Fitting a minibinder to a DUF427 protein

A leucine on a loop of our target offers its greasy side chain to a helix of the binder. The target is a DUF427 domain-containing protein from Cuniculiplasma, and its partner is a minibinder of 84 residues. Every structure and every effect on binding here is computed rather than measured.

The target sequence is: MERTVIDYNKNDHKITVKTIDKHIKIISDGVVIVETDDALMLSEQGHGDTVYIPVRDAKLKYFKESSTKSTCPYKGTADYYSLNINGKEKKDAVWRYIKPSLDFIPIKDYMAFDPNSIERIEL

The starting binder is: DEERRRAKAAYEREAAELREEWLREAESPEGRAFLRENLALYRRAARTIKEVNPRQPLLALYAEVMAEGLREVLPEVTGEVISQ

Predicted structure:
């Protein structure tokens, strides 16, 4: 059953985060890099949907820390990771909010993926 | 279990590291109002996670520990939890 974890609506800007109550695999370059039952979907006004997965469910050997950071006025500062799979790098394809703004605490221990860098399978 | 105890200790250290900053903020009425708003946000996060995302119990614990740390530096008022 889909449930809403965040329903943010301030300053005429809307962000919702909902559970994905399905088994999720994330695949990059033919390799399963995440498998989880605990994924979230973030929908932000003016943006496409972005999948978030618990960090504990990511196969971290495929992730390389990046010095890239960005700041969202609503969610806080994002730290980035690159995917490195069989010598092929997808730079800054992954991010997380290690210390999110307080309205976004429910995504604290999650990673988000650039939808153009991965394939998502729902089971 | 052991993972929960370790996480709680780490979260308590984080709150302890912020305590002096929170005490300084609590010295003014504007700062206390700001901290009470933050307290309400942590409490709301904990309730929401427990209710709708129970498979993240450590994240709910994080919010609870931070809320308790904030509560400890704020003057006690009748109905504090409800009025925020």

That leucine is target L102, and the binder's second helix meets it with N38, L41 and Y42. In the loop that follows, binder R55 pairs with target D38, while N53 and Q56 hydrogen-bond to target Y110. The third helix then sets L59 against target P106 and K108, with Y62 also on that lysine. Each variant is built on, and compared with, the best design so far, which we call the template.

We begin with L to I at position 41, a predicted step back from the template. Both side chains touch target L102, so the contacts alone don't explain it. Isoleucine branches closer to the backbone and may suit this helix less well.

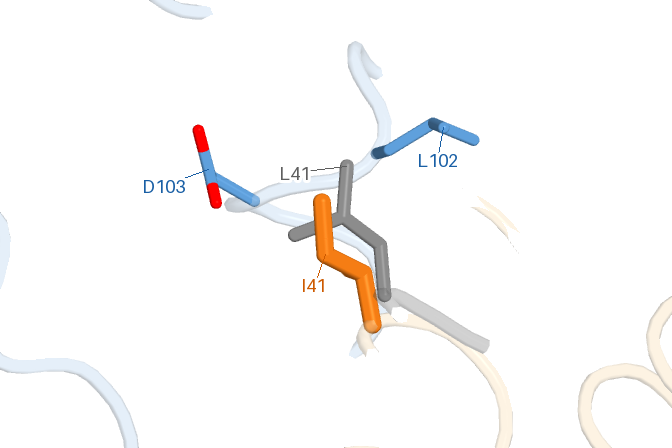
L to I at position 41 near target L102 and D103, with the old side chain gray, the new one orange and target residues blue. Each close-up shows one of several predicted models, with close polar atoms joined by dashes; the discussion ignores those that don't recur across predictions.

Changing L to Y at position 41 seems to hurt predicted binding badly. The leucine rests on target L102, but with tyrosine the binder cannot be placed reliably. Perhaps the larger ring is hard to accommodate.

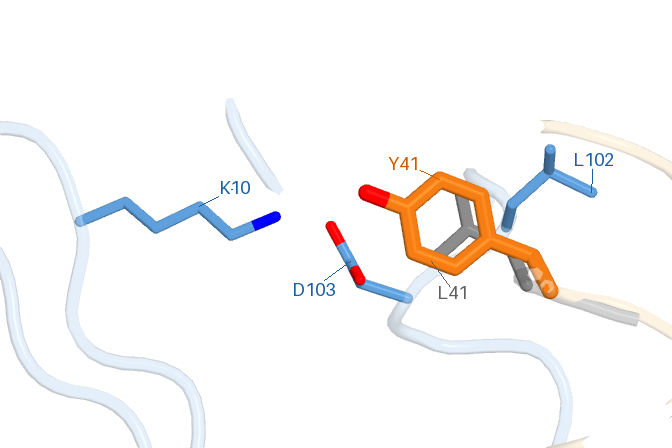
L to Y at position 41, with target K10, L102 and D103.

With R to T at position 55, the binder is expected to bind less tightly. Threonine in this loop still touches target D38 and hydrogen-bonds to it, but the salt bridge is gone. A neutral hydroxyl is probably a poorer partner for the carboxylate.

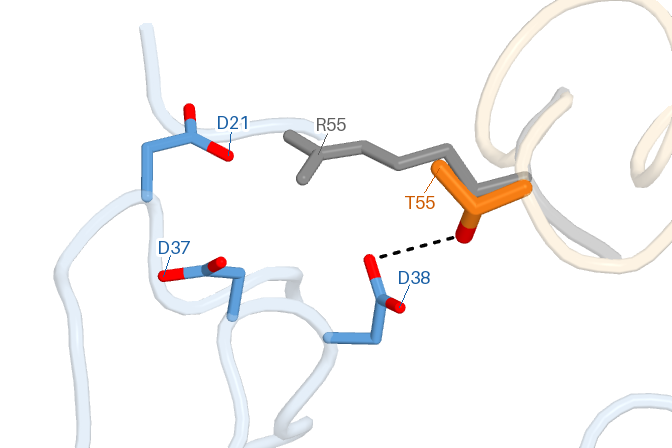
R to T at position 55, with target D21, D37 and D38.

After L to F at position 41 and R to E at position 55, the modelled interface is much less stable. No dependable pose emerges. The ring may crowd target L102 and the glutamate may repel target D38, but we cannot divide the blame.

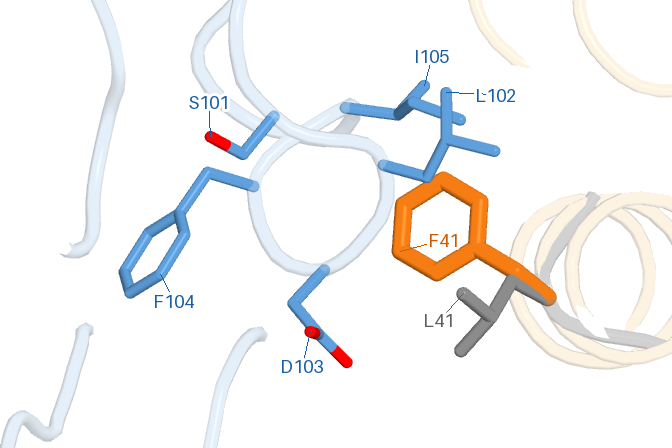
L to F at position 41, overlaid on the earlier pose, with target residues S101 through I105.

Next come R to K at position 44 and L to W at position 74, together a predicted improvement. These positions, in the second and third helices, make no lasting contact with the target before or after. Binder N53 gains a contact with target V5, which suggests an indirect effect, though neither mutation can be credited alone. Both enter the template.

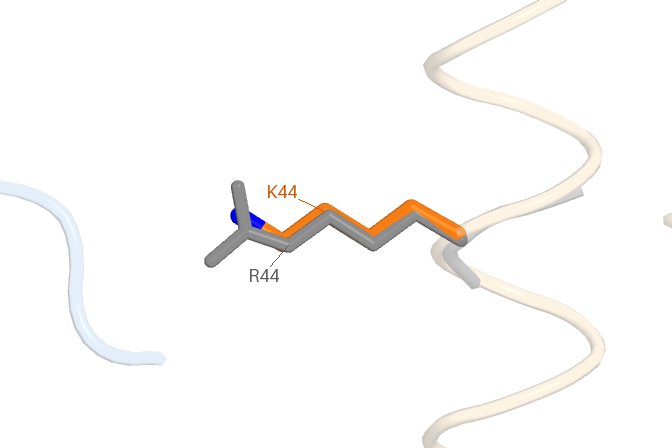
R to K at position 44, with no target residue near enough to draw.

The change from N to L at position 53 seems to help predicted binding. This loop residue gives up its hydrogen bond to target Y110 and stays against target V5, while binder V52 loses touch with that valine. Leucine is presumably a better match for the nonpolar neighbour, enough to outweigh those losses. We carry it forward.

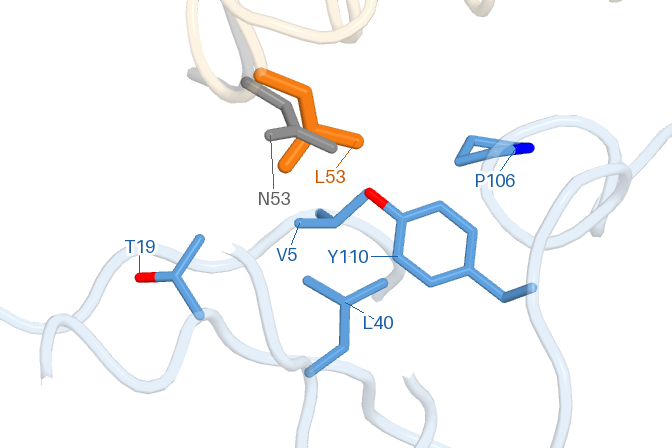
N to L at position 53, with target V5, T19, L40, P106 and Y110.

With Q to M at position 56, we expect much weaker binding. The loop's glutamine both lies against target Y110 and hydrogen-bonds to it, whereas the methionine variant finds no convincing placement. Methionine has similar reach but no amide, so that polar group probably matters.

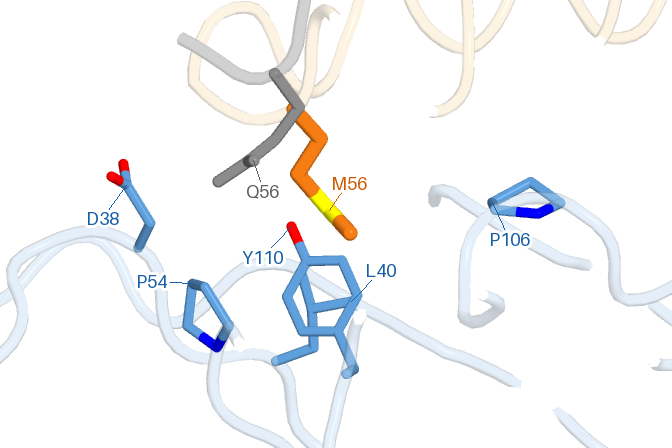
Q to M at position 56, overlaid on the earlier pose, with target D38, L40, P54, P106 and Y110.

The interface after Y to E at position 42 is predicted to be far less stable. From the second helix, tyrosine covers target L102 and I105; with glutamate, the binder's position becomes uncertain. A charged group is likely a poor replacement for a ring on this hydrophobic patch.

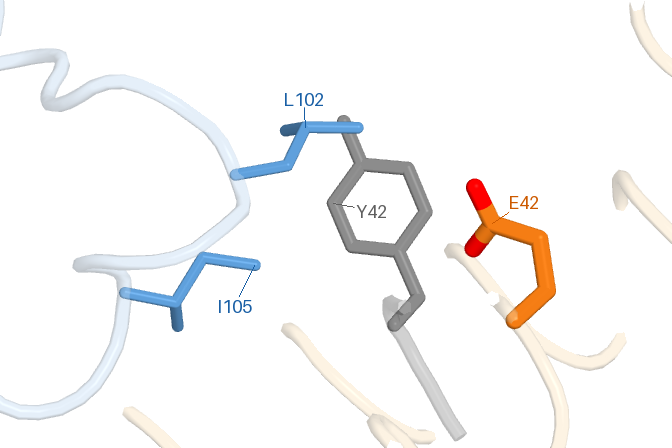
Y to E at position 42, overlaid on the earlier pose, with target L102 and I105.

Now take L to Y at position 41 on the updated template: the prediction is a regression. This time there is a pose to inspect. Tyrosine keeps the leucine's current contacts with target L102 and D103 and adds a hydrogen bond to target K10, but the backbone hydrogen bond between binder E51 and target R3 disappears. Making room for the ring may disturb the fit further along the helix.

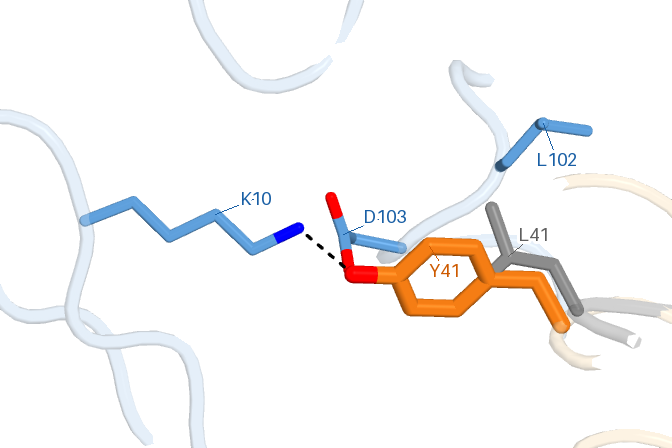
L to Y at position 41 in the updated template, with target K10, L102 and D103.

Combining V to L at position 52 with Q to E at position 56 appears to hurt predicted binding greatly. Leucine, at the end of the second helix, keeps target R3 and adds target V5. Glutamate keeps the interactions with target Y110 and adds a salt bridge to target R56. Binder E51 again loses its bond to target R3, but the contacts don't readily explain so large a drop, or say which mutation causes it.

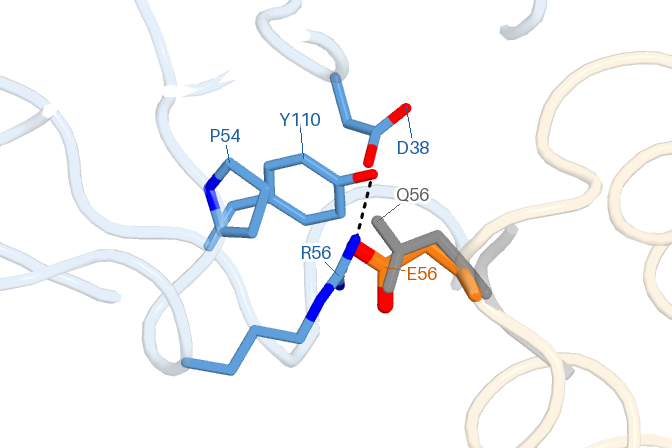
Q to E at position 56, with target D38, P54, R56 and Y110.

With V to L at position 52 and L to D at position 59, the binder is expected to hold far less tightly. Position 52 lets go of target R3, and position 59 leaves target P106 and K108 to sit near the like charge of target D109. The pose shifts, separating binder Y62 from target K108 and breaking the hydrogen bonds from E51 to target R3 and from Q56 to target Y110. Repulsion is a reasonable suspect, although the mutations are not separated here.

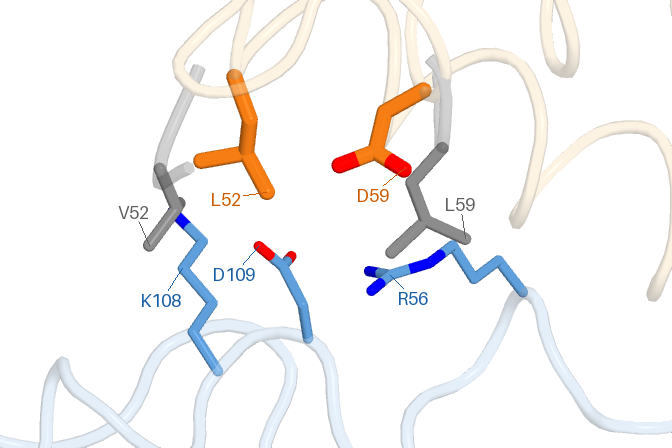
L to D at position 59 and V to L at position 52, with the old binder overlaid on the new pose and target R56, K108 and D109 drawn.

After P to Y at position 75, the computed interface is plausibly more stable. Neither residue makes sustained contact with the target, so the contacts offer no explanation. Proline lacks the backbone hydrogen that helices use for bonding, and replacing it may steady the third helix. The tyrosine joins the template.

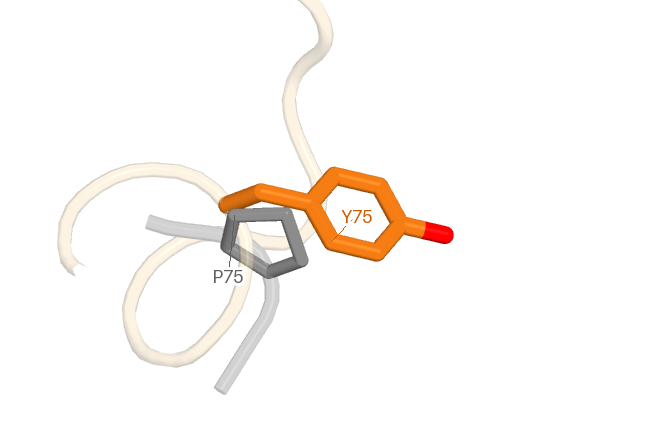
P to Y at position 75, with no target residue near enough to draw.

Then we have R to F at position 55, a predicted setback. Phenylalanine preserves the contact with target D38 and the backbone hydrogen bond that the template now makes to target R56, but it cannot form the salt bridge. As with threonine, the missing positive charge is the likely cost.

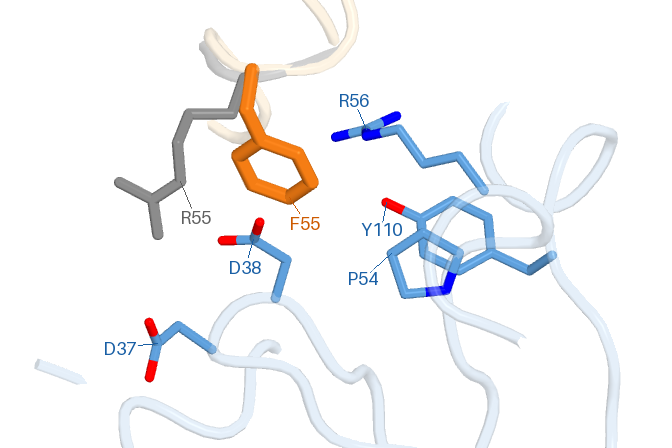
R to F at position 55, with target D37, D38, P54, R56 and Y110.

The mutation of L to E at position 59 seems to do serious harm to predicted binding. Packing against target P106 and K108 gives way to contact with target D109, putting acid beside acid. This time the mutation stands alone, which strengthens our suspicion about the earlier aspartate.

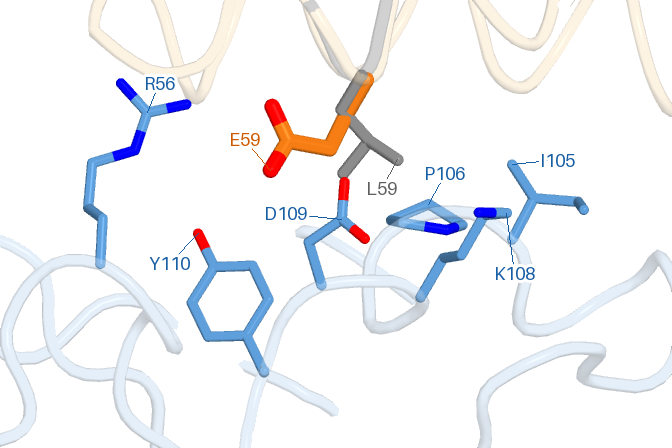
L to E at position 59, with nearby target residues including P106, K108 and D109.

With L to Y at position 59, binding is expected to be much looser. Tyrosine also leaves target P106 and K108, settling against target D109 and Y110. Binder Q56 loses its hold on Y110 and hydrogen-bonds to target D38 instead, while binder A45 picks up target P106. So charge cannot be the whole story: every replacement here forfeits the leucine's packing, which suggests that its shape matters.

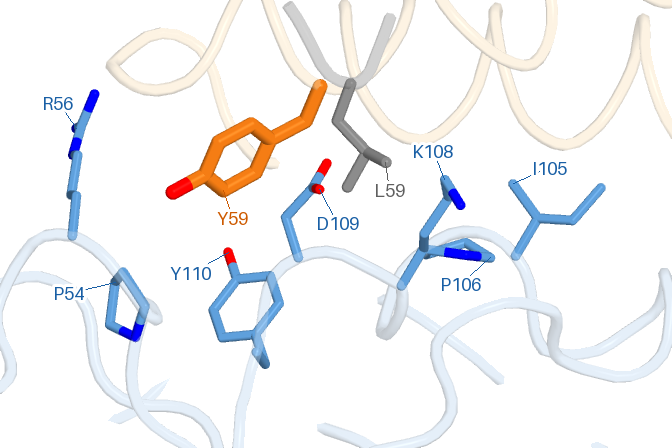
L to Y at position 59, with nearby target residues including P106, K108, D109 and Y110.

The interface after Y to K at position 62 is modelled as far less stable. Both residues reach from the third helix to target K108. A ring can lie comfortably along that lysine's hydrocarbon stem, whereas a second lysine brings positive charges together and probably repels it.

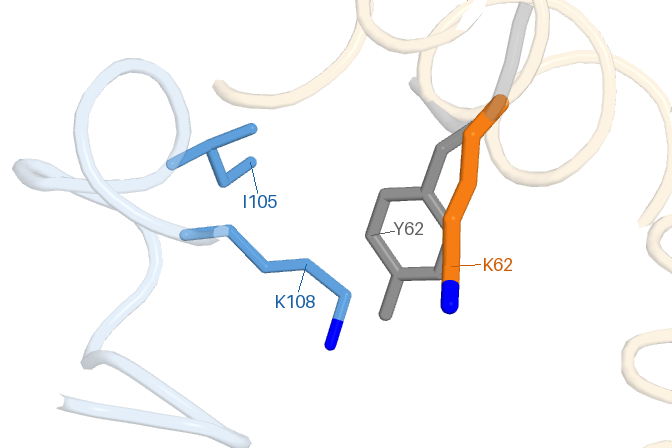
Y to K at position 62, with target I105 and K108.

The best design therefore carries R to K at position 44, N to L at position 53, L to W at position 74 and P to Y at position 75. It is predicted to bind far better than the starting binder, and its interface is modelled with confidence.

Its sequence is: DEERRRAKAAYEREAAELREEWLREAESPEGRAFLRENLALYRKAARTIKEVLPRQPLLALYAEVMAEGLREVWYEVTGEVISQ

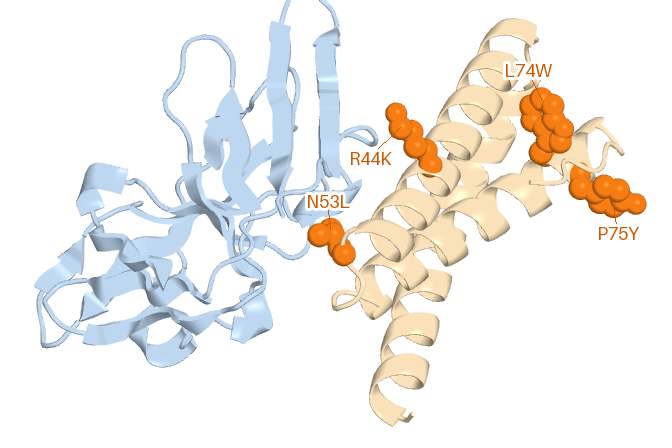
The final complex, with the target pale blue, the binder pale orange and the side chains that differ from the start as orange spheres.

So what does this target want from a binder? The predictions favor hydrophobic cover: leucine at 41 on target L102, tyrosine at 42 across target L102 and I105, leucine at 53 on target V5, leucine at 59 against target P106 and K108, and tyrosine at 62 along that same lysine. In the binder's loop, they favor arginine at 55 to pair with target D38 and glutamine at 56 to hydrogen-bond to target Y110. Away from the interface, they prefer tyrosine to proline at 75, and K44 with W74 as a pair.

They argue against isoleucine or aromatic rings at 41, acid at 42, losing the positive charge at 55, methionine at 56, acid or a bulky ring at 59, and a lysine facing target K108. And a new hydrogen bond or salt bridge is no guarantee of better predicted binding, so always check what the rest of the interface gives up.